The starting design was a 68-residue minibinder that lay against a DUF1933 domain-containing protein from Rahnella, pairing its first strand with a strand of the target.

Target sequence, which may be one domain of the protein: LITIFFNYHEESEWVNVKEKMKSVDDEISYIESNIFKIAYSGAINERINFSDDKESVLLGYITDNDFVHLKNILNVKNEQMSKCEILKMLVRKHGYQSLSLLSGSFCFIDYNNNTKSVTVIRDRIGLVTLFACKAGNGWVYSSRIKFLLELS

Starting binder sequence: MIIKILQYENILVISEYEYEDEPPIGLYAMKGDKFREFSDEEIEEIMSVRDQFEDNDEFTEYVGSYLN

In silico complex, binder last:
């Protein structure tokens, strides 16, 4: 279960999301950035990767073959660079549509400070499912539609 | 699918794209406690003037004016 909250102005809505996540699952992890807030649990815990600045998030995975290929295309020499950082470089250089060339089961969330926008991209097949609704003056994505119904 | 989210002041604009270089297939806005899902005709109207806005804050404010 993952829930991603977009509301820069209302901390009380985030508190409500956290409380409702605790009622559904025992082991909840939280990531809070200036741009978005994430609560996640279960199998997602091993398949979430953040950029160094916490403004980009990779949910799921890209194949090892694609990862090697991207390192070559982008001329990456740092063996310690994460998959999320590689995807961030890719989209900054070639745009978000470039992610359609990748294999794997993923969702990529990226804040671009130049455009002041958040972009959410799913893999070409859409194997990572996120549902959406409003919550107060904010916007929420979750992997579980029943959880969204409890928030609205 | 590509989902773009813009925020300026108390306005939130959500755009849904099948392809980034085509018009959005969905557009939604929130301003304070008001919410609007735009029709295809409204999306076409809004996007026809998209290029008149130099930055996304100005565009966000324009879309929010539909909820005034």
């Amino acid at each position: 279960l993952i829930t991603i909250f977009f509301n820069y102005h209302e901390e009380s809505e985030w508190v409500n999301v956290k409380e409702k996540m605790k009622s559904v699952d025992d082991e909840i992890s939280y990531i809070e950035s200036n741009i978005f807030k994430i609560a996640y649990s279960g199998a997602i815990n091993e398949r979430i990767n953040f950029s160094d600045d916490k403004e980009s998030v990779l949910l799921g995975y890209i194949t090892d073959n694609d990862f090697v290929h991207l390192k070559n295309i982008l001329n990456v020499k740092n063996e310690q660079m994460s998959k999320c950082e590689i995807l961030k470089m890719l989209v900054r250089k070639h745009g978000y549509q470039s992610l359609s060339l990748l294999s794997g089961s993923f969702c990529f969330i990226d804040y671009n400070n130049n455009t002041k926008s958040v972009t959410v991209i799913r893999d070409r097949i859409g194997l990572v499912t996120l549902f959406a609704c409003k919550a107060g003056n904010g916007w929420v994505y979750s992997s579980r539609i029943k959880f969204l119904l409890e928030l609205s | 699918m590509i989902i773009k989210i813009l925020q300026y002041e108390n306005i939130l604009v959500i755009s849904e794209y099948e392809y980034e270089d085509e018009p959005p297939i969905g557009l939604y806005a929130m301003k304070g406690d008001k919410f609007r899902e735009f029709s295809d005709e409204e999306i076409e109207e809004i996007m026809s003037v998209r290029d008149q806005f130099e930055d996304n804050d100005e565009f966000t404010e324009y879309v929010g004016s539909y909820l005034n």

Binder Ile3 and Ile5 made backbone hydrogen bonds to target Val120 and Val118, while binder Leu12, Ile14, Met30 and Phe35 gathered around target Trp139. Elsewhere, the binder's Glu20 met target Tyr96 and Gln97, and its second helix reached target Thr115 and Lys116. All structures and binding effects here are computed estimates that experiments would have to confirm.

Each variant was compared with the parent sequence, meaning the best design up to that point.

## Variant 1: Leu12→Gln + Glu20→Gln

Binder Leu12, on the second strand, rested against target Trp139, while Glu20, in a loop, touched target Tyr96 and hydrogen-bonded through its backbone to Gln97. The two swaps brought a predicted loss. Both glutamines kept those neighbours and added hydrogen bonds to the target backbone, but binder Lys4 lost contact with target Thr119. Polar groups must shed water to enter an interface, and the new bonds may not have repaid that cost.

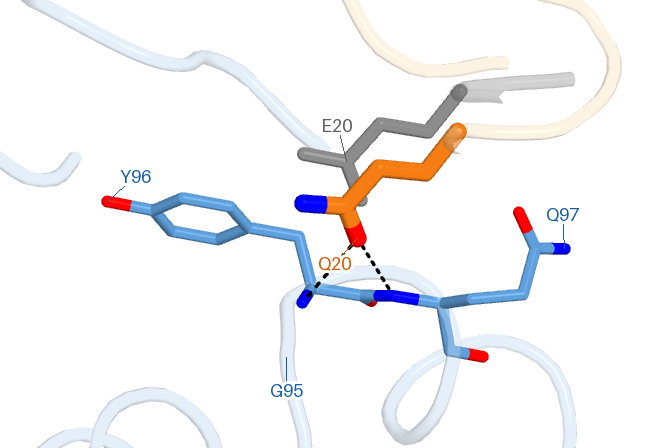
Glu20→Gln beside target Gly95, Tyr96 and Gln97, with the old side chain in gray, the new one in orange and target residues in blue. In every panel, a dashed line is a polar contact in that particular model; the text goes by what most predictions agree on, which may be fewer bonds.

## Variant 2: Gln7→Asn + Leu12→Phe

Gln7, on the binder's first strand, hydrogen-bonded to target His9, and Leu12 lay against target Trp139. This variant underperformed in silico. The shorter asparagine traded the hydrogen bond for contact with target Tyr8, and the phenylalanine met target Phe6 and Gly138 instead of the tryptophan. Losing either original contact could have been responsible.

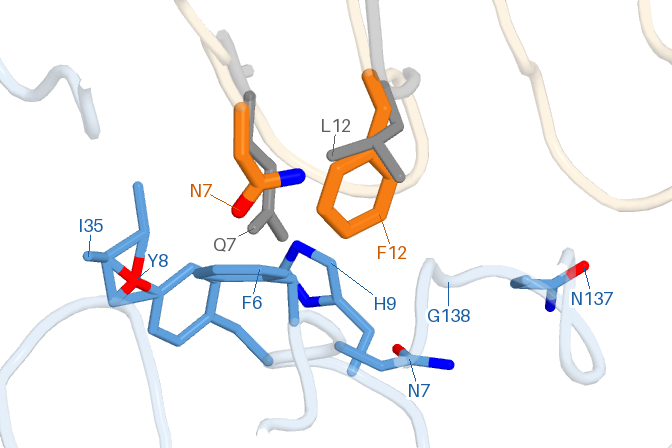
Gln7→Asn + Leu12→Phe, with target Phe6, Tyr8, His9 and Gly138.

## Variant 3: Leu12→Ile + Asp57→Ala

In the parent sequence, Leu12 touched target Trp139 and Asp57, on the second helix, formed a salt bridge with target Lys116. The variant was predicted to bind more weakly. Isoleucine settled against target Gly138, alanine found no lasting partner, and binder Lys4 left target Thr119. Isoleucine branches closer to the backbone than leucine, so altered shape may have mattered alongside the missing charge pair.

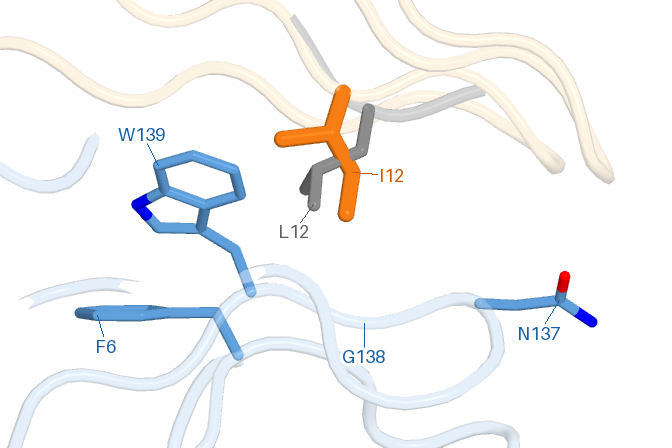
Leu12→Ile among target Phe6, Asn137, Gly138 and Trp139.

## Variant 4: Gln7→Phe + Ser65→Thr

Binder Gln7 supplied the hydrogen bond to target His9, whereas Ser65, on the second helix, had no persistent target contact. The swaps were predicted to be tolerated, with no real change, and the parent sequence was kept. The new ring lay against target Tyr8, Ile35 and Val118, while the threonine stayed unengaged. That nonpolar contact perhaps offset the lost hydrogen bond and the separation of binder Ile5 from target Tyr141.

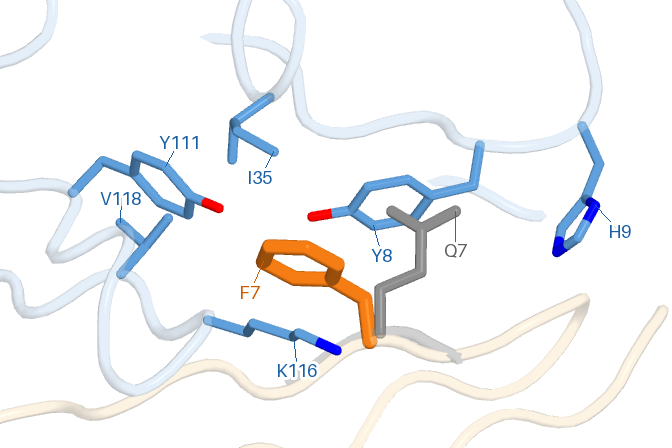
Gln7→Phe near target Tyr8, His9, Ile35 and Val118.

## Variant 5: Ile14→Leu + Asn56→Thr

Ile14, on the binder's second strand, leaned on target Trp139, and Asn56, on the second helix, hydrogen-bonded to the backbone of target Thr115. The result was a predicted loss. Both replacements preserved these interactions, and threonine added surface contact with Thr115, yet binder Ile5 parted from target Tyr141. The contacts offer little explanation, since the same separation had been tolerated in variant 4.

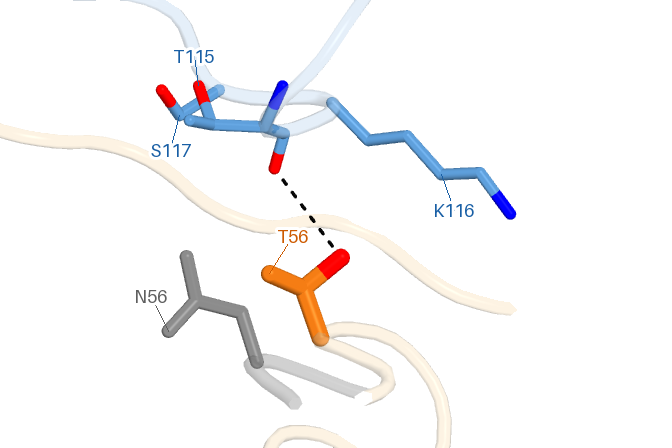
Asn56→Thr alongside target Thr115, Lys116 and Ser117.

## Variant 6: Leu12→Val + Glu20→Asp

These swaps shortened two binder side chains: Leu12, next to target Trp139, and Glu20, next to target Tyr96 and Gln97. Together they were predicted to be damaging. Valine only grazed target Asn137, and aspartate hydrogen-bonded to target Gln97 but gave up Tyr96. Each position had lost an aromatic neighbour, suggesting that the shorter chains lacked the necessary reach.

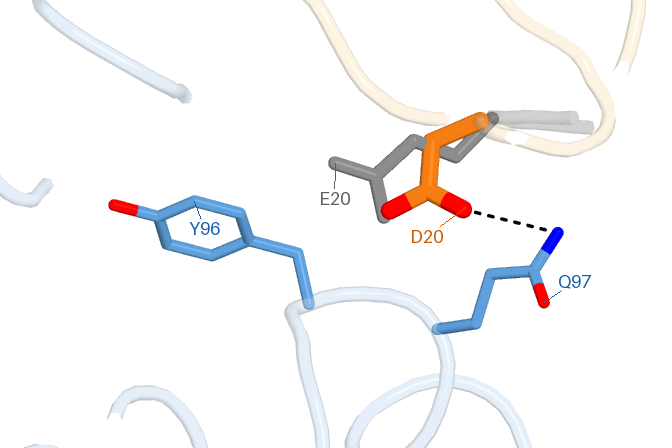
Glu20→Asp beside target Tyr96 and Gln97.

## Variant 7: Lys4→Ser + Ile5→Asn

On the binder's first strand, Lys4 touched target Thr119, while Ile5 paired with the backbone of target Val118 and contacted Tyr141. A large predicted loss followed. The binder could not be placed reliably, so no new contacts could be assigned. Asparagine is more polar than isoleucine and less inclined to form strands, so the pair of swaps may have undermined the strand pairing itself.

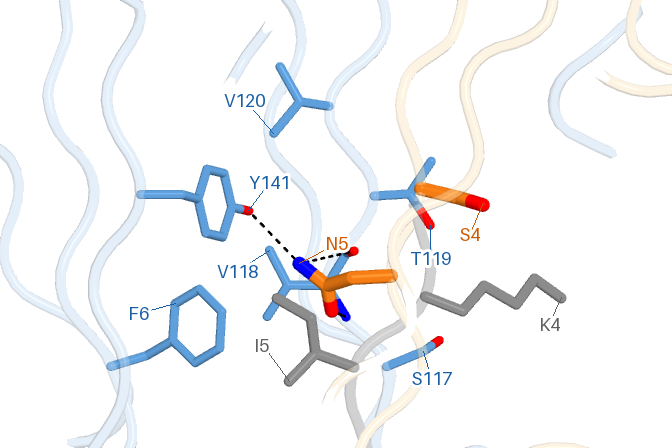
Lys4→Ser + Ile5→Asn, with target Phe6, Val118, Thr119 and Tyr141.

## Variant 8: Leu12→Ile + Phe35→Ile

Binder Leu12 and Phe35 both bordered target Trp139, with Phe35 also reaching target Lys134 from the fourth strand. The variant underperformed the parent sequence in silico. Binder Ile12 contacted target Gly138 and Trp139, but the isoleucine at position 35 made no lasting contact. Removing the broad aromatic face was a plausible cause, although the swaps were not tested apart.

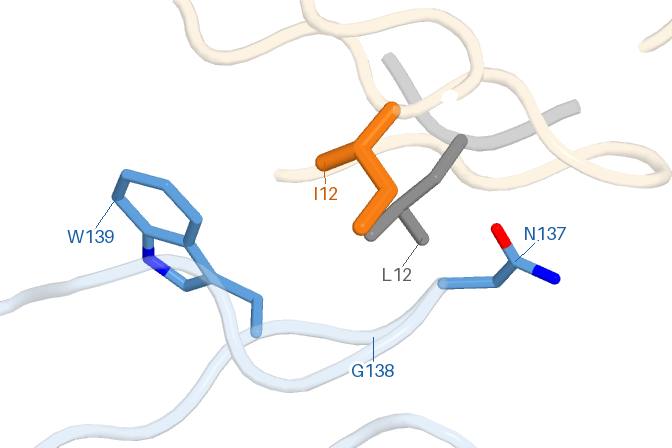
Leu12→Ile next to target Asn137, Gly138 and Trp139.

## Variant 9: Ser15→Gly + Asp57→Glu

Ser15, on the binder's second strand, had no regular target partner, and Asp57 held the salt bridge to target Lys116. This pair produced a predicted gain and entered the parent sequence. Neither new residue touched the target consistently, while the side chain of binder Ile5 exchanged target Tyr141 for Val118. The contacts do not clearly explain the gain, but they suggest that the salt bridge was dispensable.

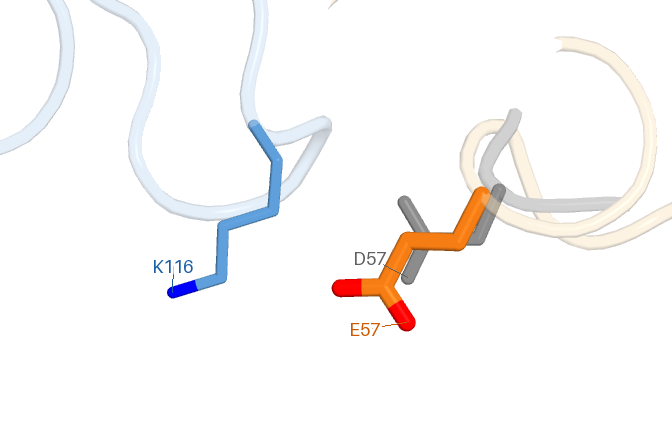
Asp57→Glu with target Lys116.

## Variant 10: Leu12→His + Ile14→Ser

In the updated parent sequence, Leu12 touched target Phe6, Asn7 and Trp139, and binder Ile14 shared that tryptophan. The variant was predicted to bind far more weakly. Histidine stayed beside the tryptophan and hydrogen-bonded to the backbone of target Asn137, but serine disengaged and binder Ile3 lost target Tyr141. New contacts from binder Ile5 and Gln7 did not compensate, probably because this aromatic patch needed nonpolar cover.

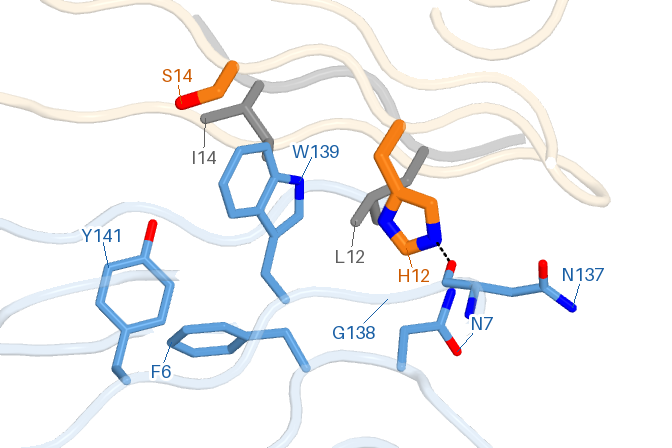
Leu12→His + Ile14→Ser among target Phe6, Asn137, Trp139 and Tyr141.

## Variant 11: Tyr19→Asn + Gly32→Ser

Two binder loop residues, Tyr19 and Gly32, merely brushed target Gln97 and Asn137, respectively. Predicted binding was essentially unchanged, and neither swap was retained. Asparagine made fuller contact with target Gln97, while serine skimmed target Tyr8 and Asn137. These peripheral contacts seemed to count for little.

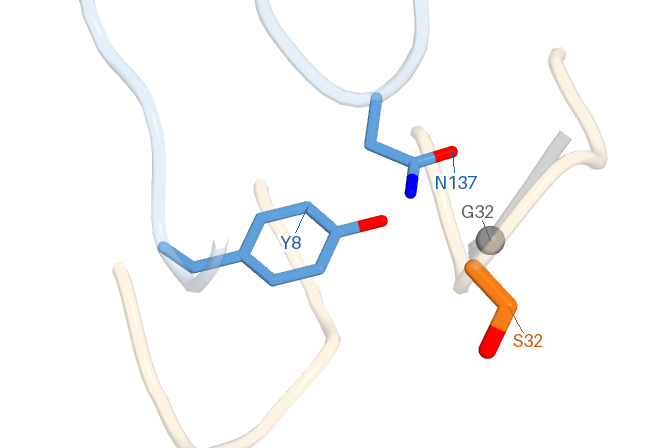
Gly32→Ser near target Tyr8 and Asn137.

## Variant 12: Met47→Phe + Arg50→Lys

Met47 and Arg50 sat on the binder's first helix, without sustained target contact. The variant outperformed the parent sequence in silico and replaced it. The new side chains also stayed off the interface, and the only added contact joined binder Glu20 to target Gly95. An indirect effect through the binder's own fold is possible, but the contacts leave the cause open.

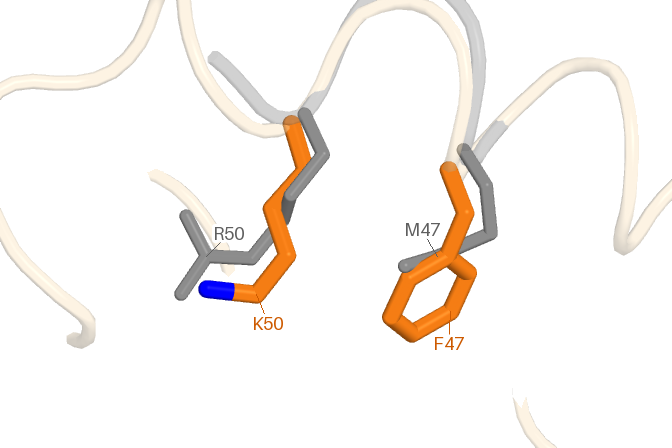
Met47→Phe + Arg50→Lys, with no target residue near enough to be drawn.

## Variant 13: Gln7→Pro + Ile25→Leu

By now binder Gln7 made only glancing contact with target Asn7, Tyr8 and His9, and Ile25, on the third strand, had no stable target partner. The swaps were predicted to be advantageous, and both were carried forward. Proline just brushed target Lys116 and leucine remained unengaged, but binder Ile14 now reached target Tyr141 and binder Glu57 met target Lys116. Proline restricts the backbone and may have helped seat the binder, though the leucine could also have contributed.

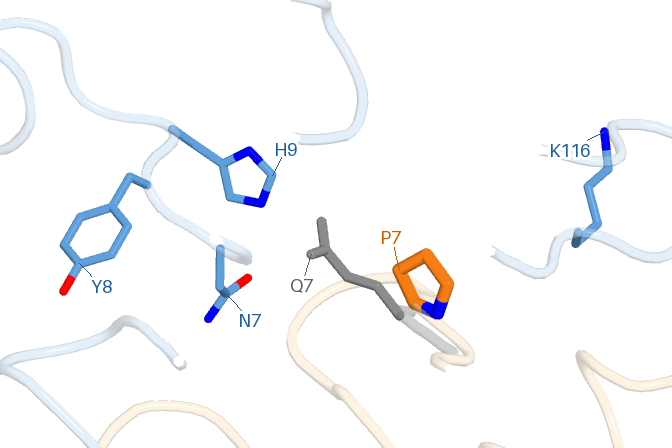
Gln7→Pro with target Asn7, Tyr8, His9 and Lys116.

## Variant 14: Ile3→Met + Glu57→Ile

Binder Ile3 paired with the backbone of target Val120 and nestled against both that residue and Tyr141, while binder Glu57 lay along target Lys116. The predicted loss was large. Methionine kept the backbone bond and the tyrosine but lost side-chain contact with the valine, and the new isoleucine hardly reached the lysine. Binder Ile14 and Glu16 also lost target Tyr141, and binder Tyr28 lost target Trp139. A flexible methionine may have braced the sheet less well, although the helix swap could share the blame.

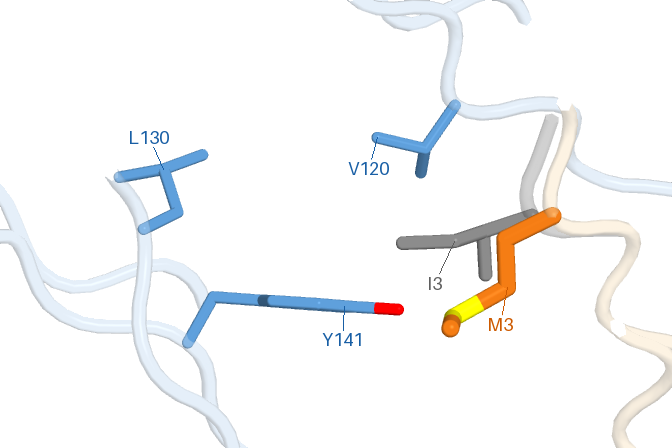
Ile3→Met among target Val120, Leu130 and Tyr141.

## Variant 15: Lys4→Glu + Gly32→Ala

Binder Lys4 hydrogen-bonded to target Thr119, and Gly32 lightly touched target Asn137. This variant underperformed badly in silico. Alanine kept the faint loop contact, but glutamate only skimmed target Ser117, Val118 and Thr119. Despite a backbone bond gained between binder Met1 and target Arg122, binder Ile14, Glu16 and Tyr28 lost the same interactions as in variant 14. Glutamate reverses lysine's charge and cannot replace it as a hydrogen-bond donor, which makes it the likelier cause.

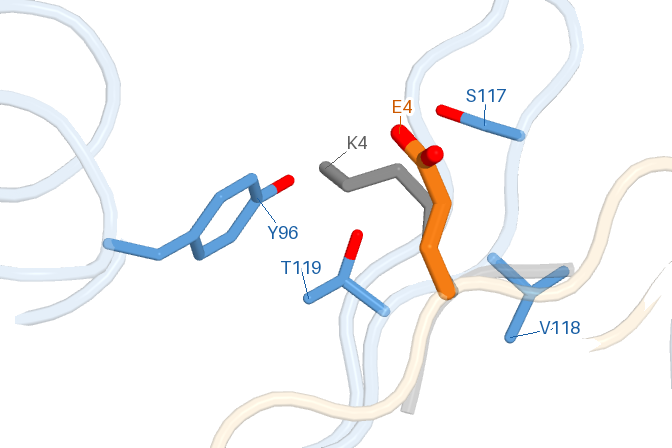
Lys4→Glu with target Tyr96, Ser117, Val118 and Thr119.

## Variant 16: Phe35→Trp + Asn56→Met

Binder Phe35 spanned target Lys134 and Trp139, while Asn56 bonded to the backbone of target Thr115. These swaps were predicted to be severely damaging. The bulkier ring retained only Lys134, and methionine touched Thr115 without a hydrogen bond. Binder Pro7 picked up target Ile35, but interactions with target Thr119 and Tyr141 fell away. The larger side chains may have shifted the binder across its site.

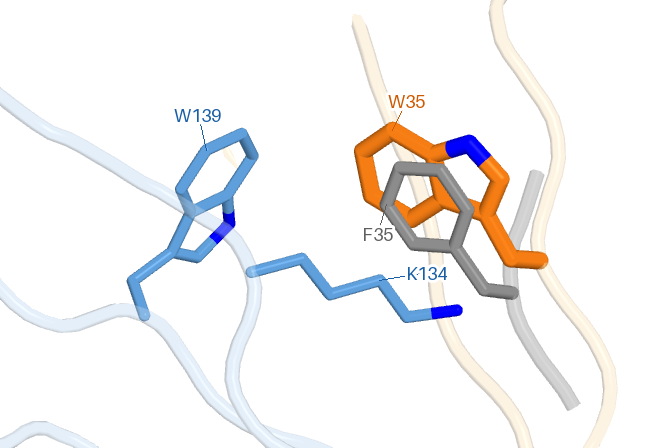
Phe35→Trp beside target Lys134 and Trp139.

## Variant 17: Ile5→Thr + Ile14→Leu

Binder Ile5 fitted against target Phe6 and Val118, and Ile14 bridged target Trp139 and Tyr141. The variant was predicted to bind much more weakly. Threonine kept only the backbone bond to Val118, and leucine kept only Trp139. Binder Leu12 regained that tryptophan, but Ile3, Lys4 and Glu16 each lost a target interaction. Threonine suits strands, so the loss suggests that strand pairing also needed well-fitted nonpolar side chains around it.

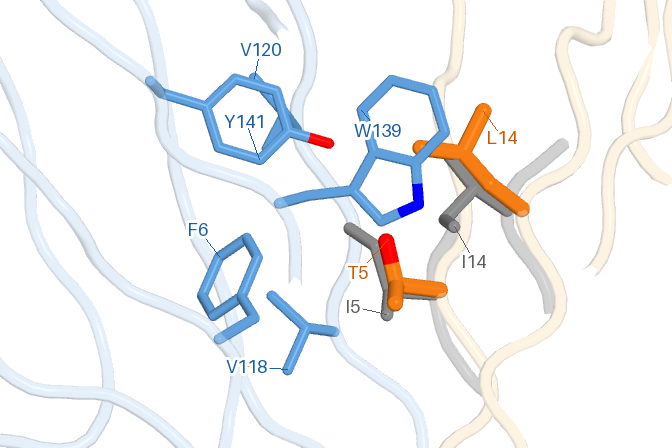
Ile5→Thr + Ile14→Leu among target Phe6, Val118, Trp139 and Tyr141.

## Variant 18: Leu12→Asp + Glu18→Arg

Binder Leu12 rested on target Phe6, and Glu18, in a loop, grazed target Gln97. The pair gave a large predicted loss. Aspartate lay against target Trp139, and the arginine's backbone hydrogen-bonded to Gln97. Meanwhile, binder Ile3 lost target Val120 and Tyr141, and binder Ile14 also left that tyrosine. Placing a charge in the nonpolar patch was probably costly, though the arginine's share is unknown.

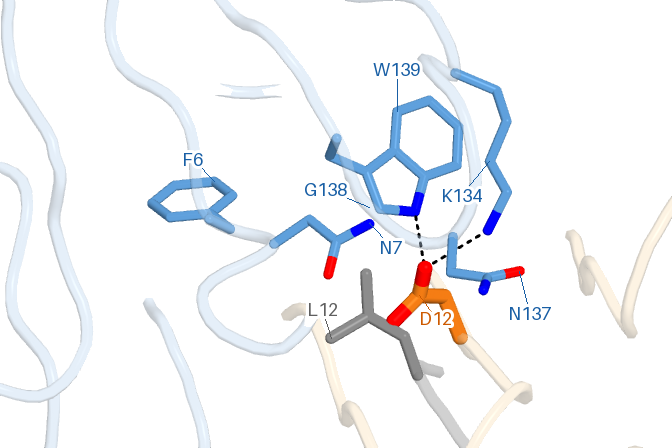
Leu12→Asp near target Phe6, Lys134, Asn137 and Trp139.

## The final design

Variant 13 was the best overall, with a large predicted gain over the start and a confidently modelled interface. It carried Gln7→Pro + Ser15→Gly + Ile25→Leu + Met47→Phe + Arg50→Lys + Asp57→Glu.

Final binder sequence: MIIKILPYENILVIGEYEYEDEPPLGLYAMKGDKFREFSDEEIEEIFSVKDQFEDNEEFTEYVGSYLN

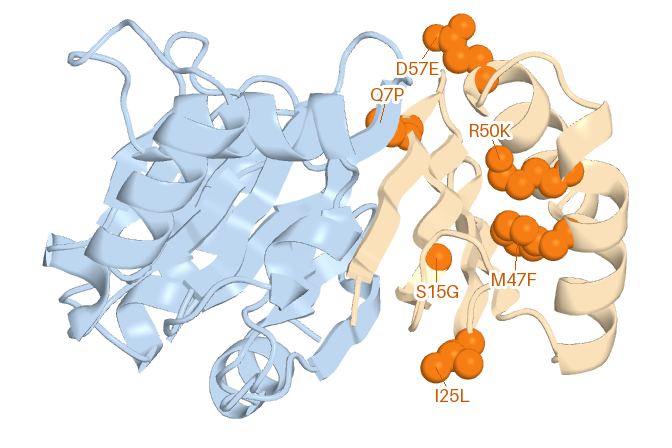
The final complex, with the target in pale blue, the binder in pale orange and side chains that differ from the start as orange spheres.

## What this target wants from a binder

The predictions favor a binder strand paired with target Val118 and Val120, with branched nonpolar side chains at binder positions 3 and 5 covering those valines, Phe6 and Tyr141. Beside it, they favor binder Leu12 against target Phe6, binder Ile14 across target Trp139 and Tyr141, and binder Tyr28, Met30 and Phe35 around the tryptophan. Shape appeared to matter as well as hydrophobicity, since even variants with conservative swaps at positions 12, 14 or 35 lost ground.

Around this core, the best model used polar side chains for hydrogen bonds: binder Lys4 to target Thr119, Glu16 to target Tyr141, Glu20 to the backbone of target Tyr96 and Gln97, and Asn56 to that of target Thr115.

Because swaps came in pairs, these individual preferences remain inferences. On balance, the predictions argue against polar or charged residues at binder positions 5, 12 and 14, a negative charge at 4, and resizing the side chain at 35. They favor preserving the core and exploring its edges and the supporting fold, where all the retained swaps lay.